# Replacing residues in a minibinder against a Bifidobacterium NUDIX domain-containing protein

The surface that the binder covered on its target, a NUDIX domain-containing protein from Bifidobacterium, was made mostly of beta strands. One strand offered backbone hydrogen bonds alongside aromatic and aliphatic side chains, and the start of a nearby helix added a polar, charged patch.

Target sequence: MGESKEVDYYHGVYGYIEDPTANKLLVVKKTKGAYKGKFDLPGGGQQAGETREDTLRREIREETGADLVEGNDYFISRATTEWTDDDQNPRTLVHTFEIARAVVGAADESVTSSDTDGCCYMAKIAMNPRNASPLVLEALGHFDAVDPDIAEKDA

Starting binder, 69 residues: MSVEFDYSVRFEERGGKRVAILEARIVTHPSIPPNRLEVTPAEFDRMTFAELLAKFDAKVAENLEKIDR

The two are predicted to dock like this:
Amino acid sequence: MGESKEVDYYHGVYGYIEDPTANKLLVVKKTKGAYKGKFDLPGGGQQAGETREDTLRREIREETGADLVEGNDYFISRATTEWTDDDQNPRTLVHTFEIARAVVGAADESVTSSDTDGCCYMAKIAMNPRNASPLVLEALGHFDAVDPDIAEKDA
Amino acid sequence: MSVEFDYSVRFEERGGKRVAILEARIVTHPSIPPNRLEVTPAEFDRMTFAELLAKFDAKVAENLEKIDR
Repeated sequence: MGESKEVDYYHGVYGYIEDPTANKLLVVKKTKGAYKGKFDLPGGGQQAGETREDTLRREIREETGADLVEGNDYFISRATTEWTDDDQNPRTLVHTFEIARAVVGAADESVTSSDTDGCCYMAKIAMNPRNASPLVLEALGHFDAVDPDIAEKDA
Repeated sequence: MSVEFDYSVRFEERGGKRVAILEARIVTHPSIPPNRLEVTPAEFDRMTFAELLAKFDAKVAENLEKIDR
């Protein structure tokens, strides 16, 4: 009784990685935290002495087995997620993230890490708020959104 | 009404060198062109997140002054 609501702040660097058709994203299955059970982008926090590219390369390798070929344009955003931890305590995650459009080599779907279990190229249209993290959804909105010619050309 | 922003970094090639272009776009006022700051890729790569946000916030402040016109 009387416990304060926990607010956690986390910053990370993540990869937005398309398959050759651009219809799928390489995603990882989260096993812990606010996004437990959801698909997320591969990535994580910087370690001391790392550049952004160092972080991208290390995290992508650890979570997908793939080698980073190139990181490119970044999208920077923030999401606030309210969730309940395993002990039934309400928590708030304030997640700031930098998401790079990235190219990688072959991924290994069986790779596990401390907070992920497996990866796959998953169809972009299959992702929604129930199965995907805010990072995935916001990245899709930024990198795949706003083609003024999709709806129609000037009528 | 609140003002909402998008921050992005885009890379361009110029004369065989890459340039990192920090762009701050005002989502709620899309008619205003994005404000831009150019840095080297190495400078961008080593900026802390706080330094990066400070660069973006300064560019947004410049754009907000233009909105008052």

All structures and outcomes described here were computed predictions, and none was checked by experiment.

In the starting model, the binder's first strand paired with target Y74 and I76. The end of its first helix met target T51, R52 and E53, and its second helix lay over target H11, I76, T96 and E98. Each round made one replacement in the running best, initially the starting design.

Round 1. The replacement was R to Q at position 69, the binder's last residue, which had no lasting contact with the target. In terms of predicted binding, this was neither a gain nor a loss, and R69 stayed. Q69 made no lasting contact either. A hydrogen bond from the backbone of binder D45 to target R52 disappeared at no apparent cost.

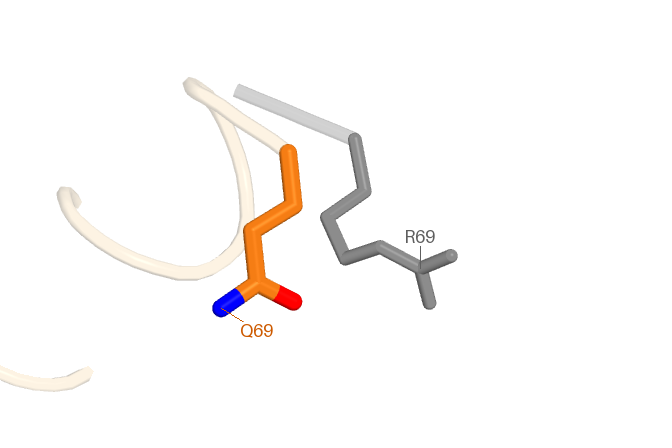
R to Q at position 69, with the old binder laid onto the new pose, the old side chain gray and the new one orange; target residues, blue in other close-ups, are too distant to be drawn. Dashes in these pictures mark polar contacts in a single prediction; the text counts only contacts that most of the models share.

Round 2. D to G at position 6 removed a first-strand side chain that grazed target F75 and H142. The binder bearing it was predicted to engage the target more tightly than the running best did, and G6 was carried forward. Glycine made no steady contact, so the contacts did not explain the gain. Possibly it helped to remove a charge that lay near the interface without a firm partner.

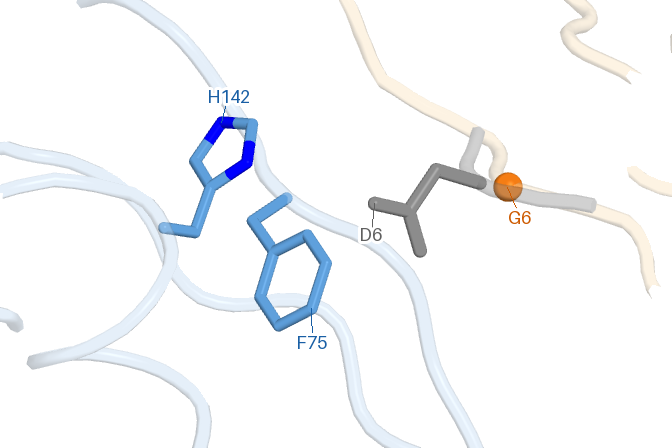
D to G at position 6, with target F75 and H142.

Round 3. R to Y at position 18 changed a second-strand residue that hydrogen-bonded to target N72. Predicted affinity, with the running best as reference, decreased sharply, and R18 was retained. The variant could not be placed on the target with confidence. A rigid aromatic ring may have been a poor substitute for a long, flexible, positive side chain beside this polar stretch.

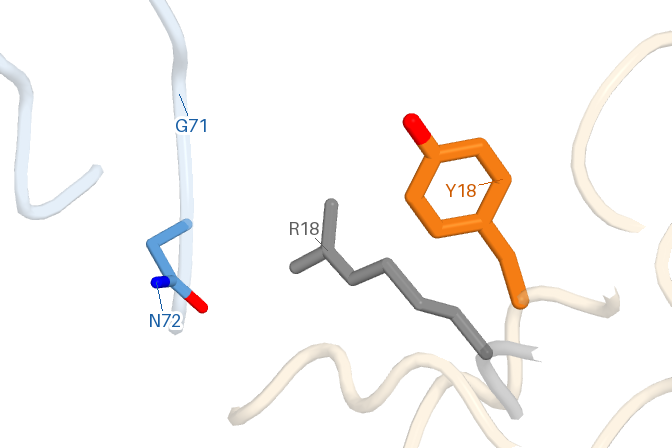
R to Y at position 18, laid onto the earlier design's pose, with target G71 and N72.

Round 4. Y to F at position 7 removed the hydroxyl from a first-strand residue that paired with the backbone of target I76 and also packed against that residue. This binder was expected to bind far less avidly than the running best and was discarded. No reliable binding arrangement emerged. The result suggested a role for the hydroxyl, although the tyrosine's contacts with the target did not reveal one.

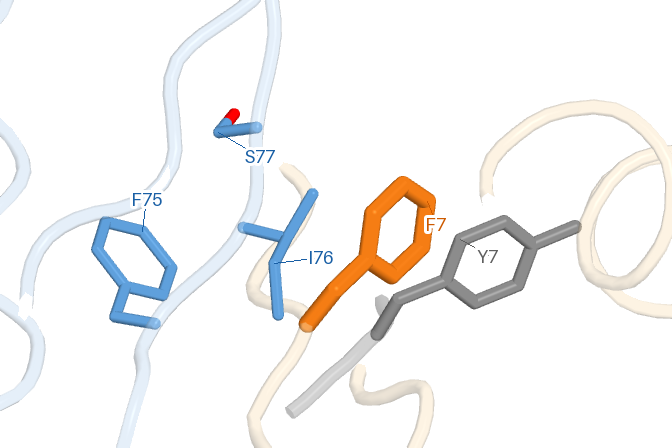
Y to F at position 7, with target F75, I76 and S77.

Round 5. S to D at position 8 placed an acid in the first strand, where serine lightly touched target Y74, F75, I76 and H142. The replacement was predicted to leave the binder much less able to bind, so S8 stayed. Aspartate kept the same faint contacts, but binder F56 lost its packing against target I76. A charge beside largely nonpolar residues is costly to strip of water, and this one may have unsettled the nearby fit.

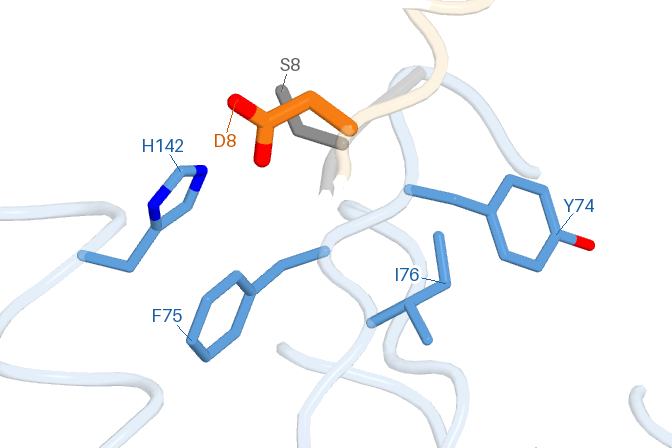
S to D at position 8, with target Y74, F75, I76 and H142.

Round 6. F to D at position 56 exchanged a second-helix ring that rested on target I76 for a short, charged side chain. In terms of modelled binding, this was a large step backward from the running best, which kept F56. The variant had no dependable placement on the target. Aspartate probably could not provide the nonpolar cover that an isoleucine favors, and it may also have weakened the helix.

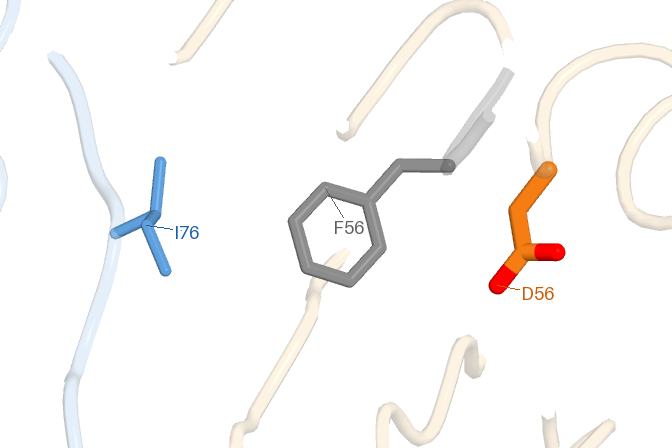
F to D at position 56, laid onto the earlier design's pose, with target I76.

Round 7. D to N at position 45 neutralized a first-helix residue. The aspartate had packed against target T51 and hydrogen-bonded to T51, R52 and the backbone of E53, while lying near the negative charge of E53. The binder bearing asparagine was predicted to engage the target more tightly and became the running best. N45 kept the T51 contacts and the bonds to the target's backbone, though another bond to R52 was lost, as was the packing of binder R10 on target D73. The likely benefit was relief of charge repulsion with little change in shape.

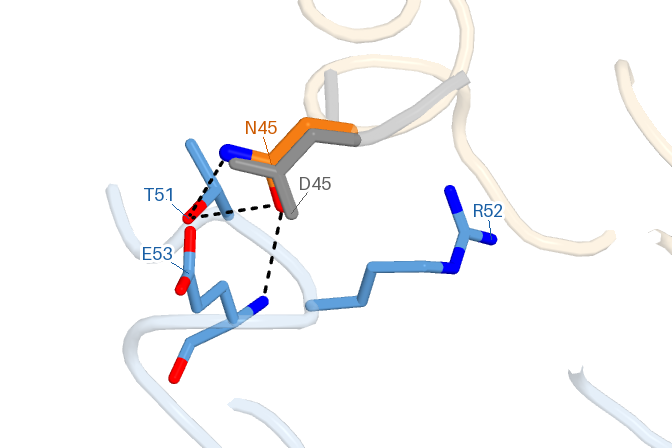
D to N at position 45, with target T51, R52 and E53.

Round 8. F to Q at position 44 changed a first-helix residue that lay against target R52 and Y74 and hydrogen-bonded to R52 through its backbone. Computed affinity fell steeply relative to the running best, and F44 remained. No trustworthy complex was obtained. A flexible amide presumably could not replace the broad, flat face that phenylalanine offered to the arginine and tyrosine.

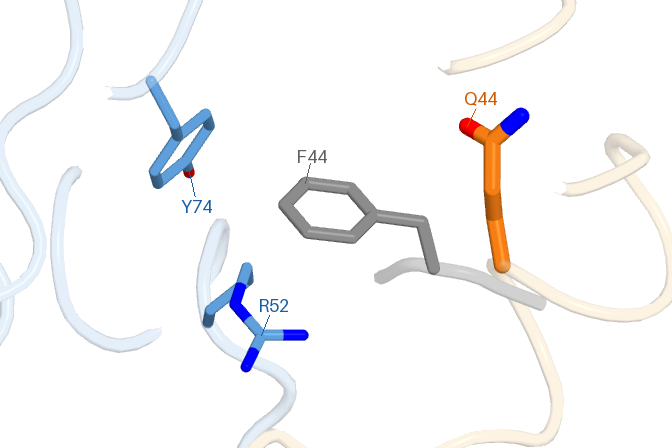
F to Q at position 44, laid onto the earlier design's pose, with target R52 and Y74.

Round 9. F to M at position 44 exchanged the same ring, with its packing on target R52 and Y74, for a flexible nonpolar chain. This binder was expected to bind far less avidly than the running best and was set aside. Its position on the target was also uncertain. Nonpolar character alone seemed insufficient here, which pointed to shape or rigidity.

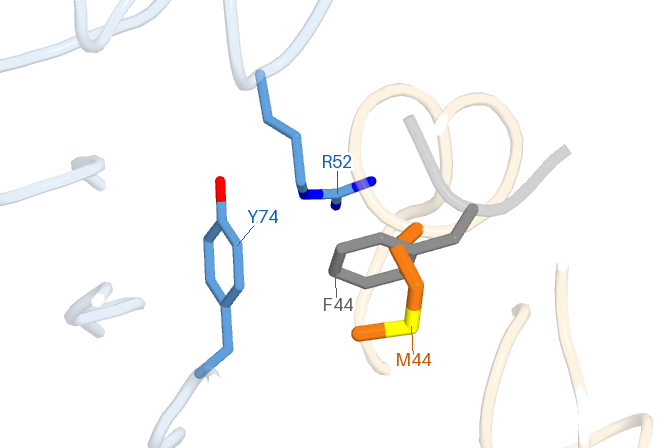
F to M at position 44, laid onto the earlier design's pose, with target R52 and Y74.

Round 10. R to N at position 10 shortened a first-strand residue that by then only brushed target D73. The replacement was predicted to leave the binder less able to bind, and R10 stayed. Asparagine did pack against D73, so closer contact was not enough. The arginine's positive charge may have attracted the aspartate even without a steady bond.

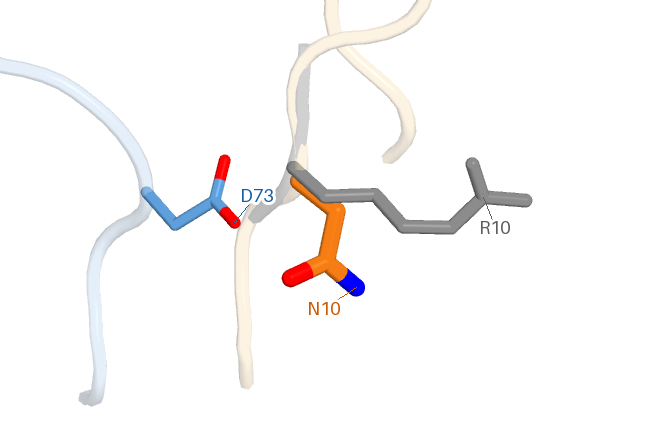
R to N at position 10, with target D73.

Round 11. F to V at position 44 put a small, branched side chain in place of the ring lying on target R52 and Y74. For predicted binding, this was a step backward from the running best, though a smaller one than with glutamine or methionine, and F44 was kept. Valine preserved the backbone hydrogen bond to R52 but lost the ring's packing. Binder S8, R10 and F11 gained packing on target F75, D73 and Y74, respectively, which apparently did not make up for it.

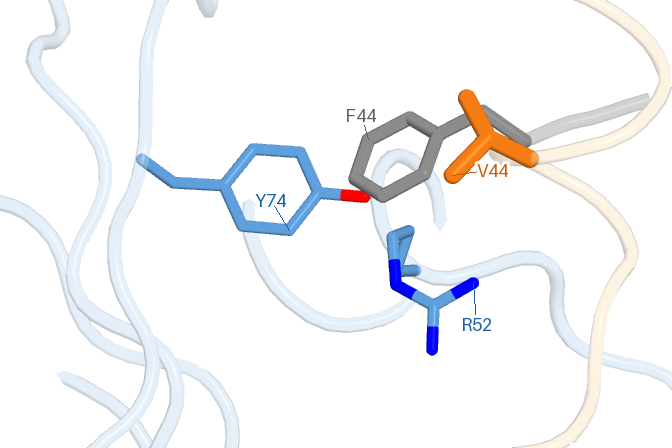
F to V at position 44, with target R52 and Y74.

Round 12. Y to A at position 7 removed the ring from a residue whose steady contact in the running best was its backbone pairing with target I76. The binder bearing alanine was modelled as engaging the target much less tightly, so Y7 stayed. The pairing survived, but binder F49 lost its packing on target E98, and binder F56 on target I76. Together with round 4, this suggested that the whole tyrosine, hydroxyl included, helped to position the second helix.

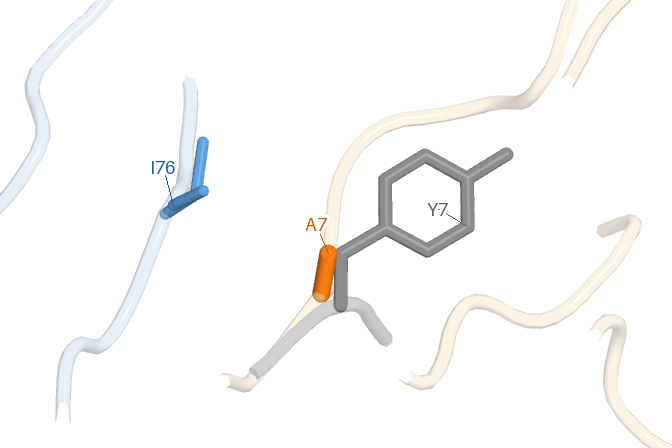
Y to A at position 7, with target I76.

Round 13. F to Y at position 49 added a hydroxyl to a second-helix ring seated against target H11, I76, T96 and E98. Predicted affinity, with the running best as reference, increased, and Y49 was carried forward with G6 and N45. The tyrosine packed against H11, T96 and E98 but no longer I76, which binder L52 now contacted again. A hydroxyl plausibly suited those polar neighbors, although no new hydrogen bond was seen.

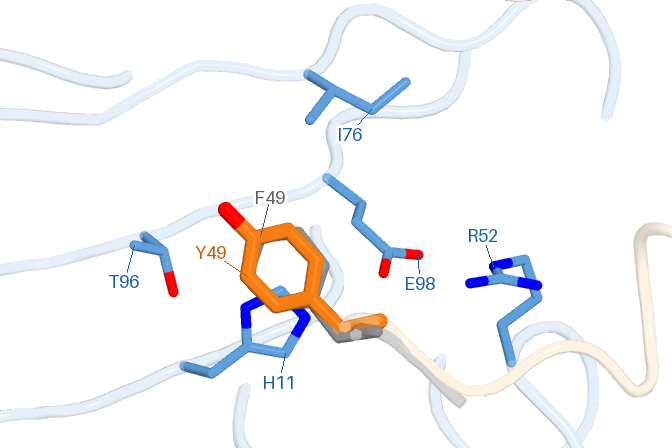
F to Y at position 49, with target H11, R52, I76, T96 and E98.

Round 14. N to L at position 45 replaced the residue that hydrogen-bonded to target T51, R52 and E53 with a nonpolar one of similar size. This binder was expected to bind much less avidly than the running best, and N45 was retained. No convincing bound arrangement was found. Unlike aspartate and asparagine, leucine cannot form side-chain hydrogen bonds, so it probably left polar groups at the start of the target helix unsatisfied.

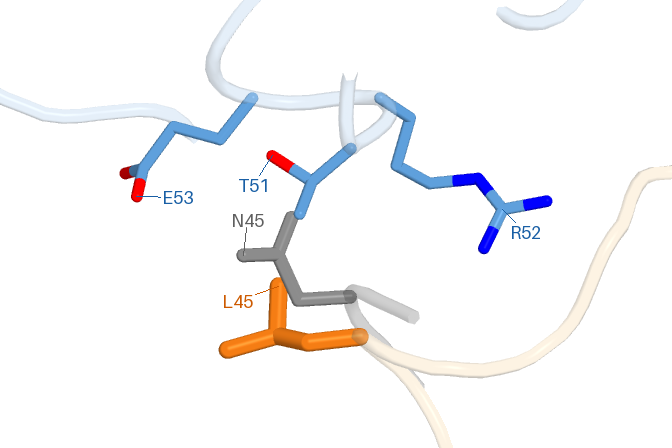
N to L at position 45, with target T51, R52 and E53.

Round 15. M to D at position 47 altered the loop between the binder's helices, where the methionine backbone hydrogen-bonded to target R52. The replacement was predicted to leave the binder far less able to bind and was dropped. The variant could not be positioned reliably. An acid near an arginine might look attractive, but the original bond came from the backbone, and methionine may have helped to hold the loop in the shape it required.

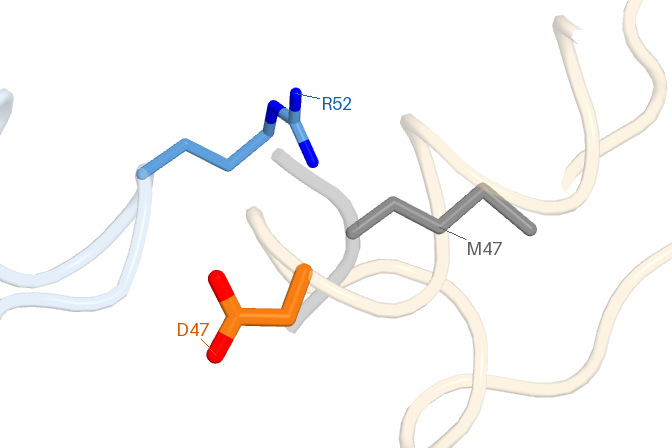
M to D at position 47, laid onto the earlier design's pose, with target R52.

Round 16. F to V at position 56 shrank the side chain resting on target I76 while keeping it nonpolar. In terms of computed binding, this was a large step backward from the running best, and F56 stayed. Valine made no lasting target contact, although binder Y49 gained packing on I76. Taken with the aspartate result, this implied that the position needed a nonpolar side chain large enough to reach the target.

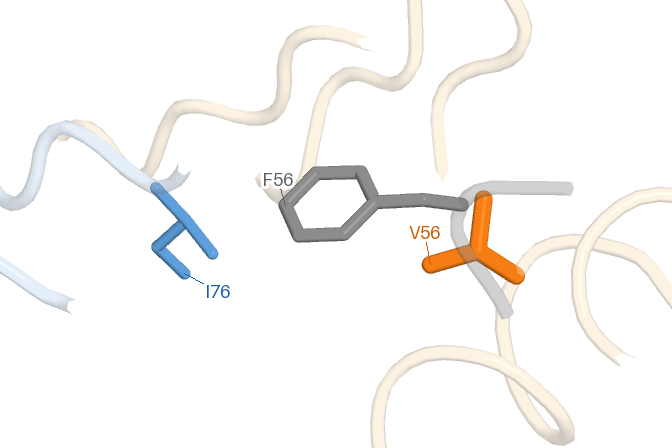
F to V at position 56, with target I76.

Round 17. R to D at position 18 reversed the charge of a residue that now only skimmed target E70, G71 and N72. The binder bearing it was predicted to engage the target less tightly than the running best did, and R18 remained. Aspartate had no steady contact with the target. Since tyrosine had also fared poorly, a flexible positive side chain near the acidic E70 may have been useful, though the contacts did not explain why tyrosine cost more.

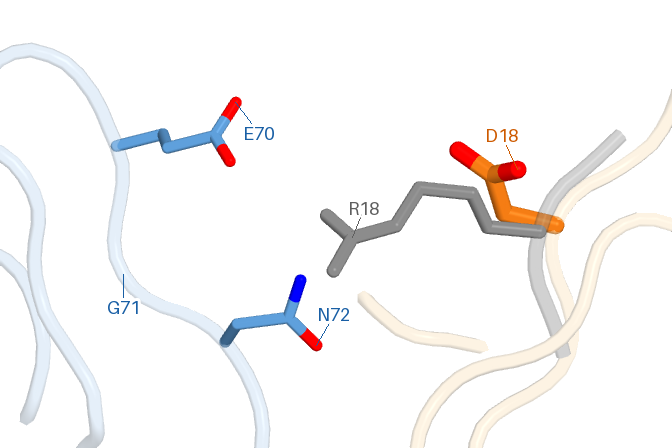
R to D at position 18, with target E70, G71 and N72.

The best design overall was the one from round 13, combining D to G at position 6, D to N at position 45 and F to Y at position 49. Its predicted binding was far better than that of the starting design, and its interface was modelled with confidence.

Final binder: MSVEFGYSVRFEERGGKRVAILEARIVTHPSIPPNRLEVTPAEFNRMTYAELLAKFDAKVAENLEKIDR

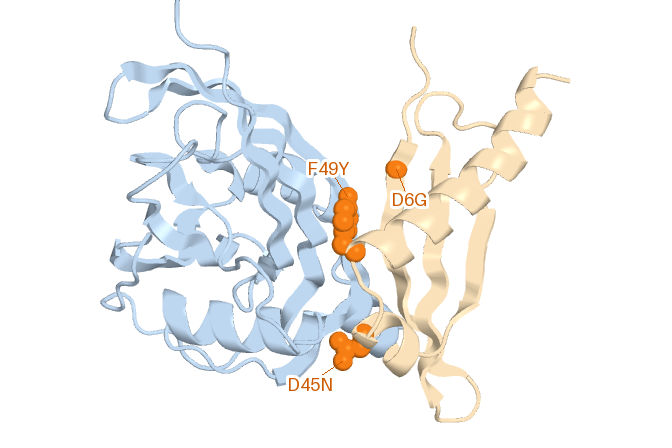
The whole final complex, with the target pale blue, the binder pale orange and the side chains that differ from the start as orange spheres.

The predictions favored a binder whose first strand paired with target I76 and Y74 through Y7 and V9, with binder F11 lying against target N72 and D73. Position 7 did best with a complete tyrosine. Near target F75 and H142, glycine at binder position 6 and serine at position 8 were preferred to aspartate. Arginine was favored at binder positions 10 and 18, near the target's acidic D73 and E70.

In the binder's helices, the predictions favored phenylalanine at position 44 against target R52 and Y74, tyrosine at 49 against target H11, T96 and E98, and phenylalanine at 56, which joined binder L52 in covering target I76. Position 45 was best served by a neutral, hydrogen-bonding side chain, and the loop at 47 by keeping methionine. The things to avoid were smaller or more flexible substitutes for the aromatic rings, a nonpolar side chain at 45, and negative charge beside target E53 or the nonpolar patch around target I76.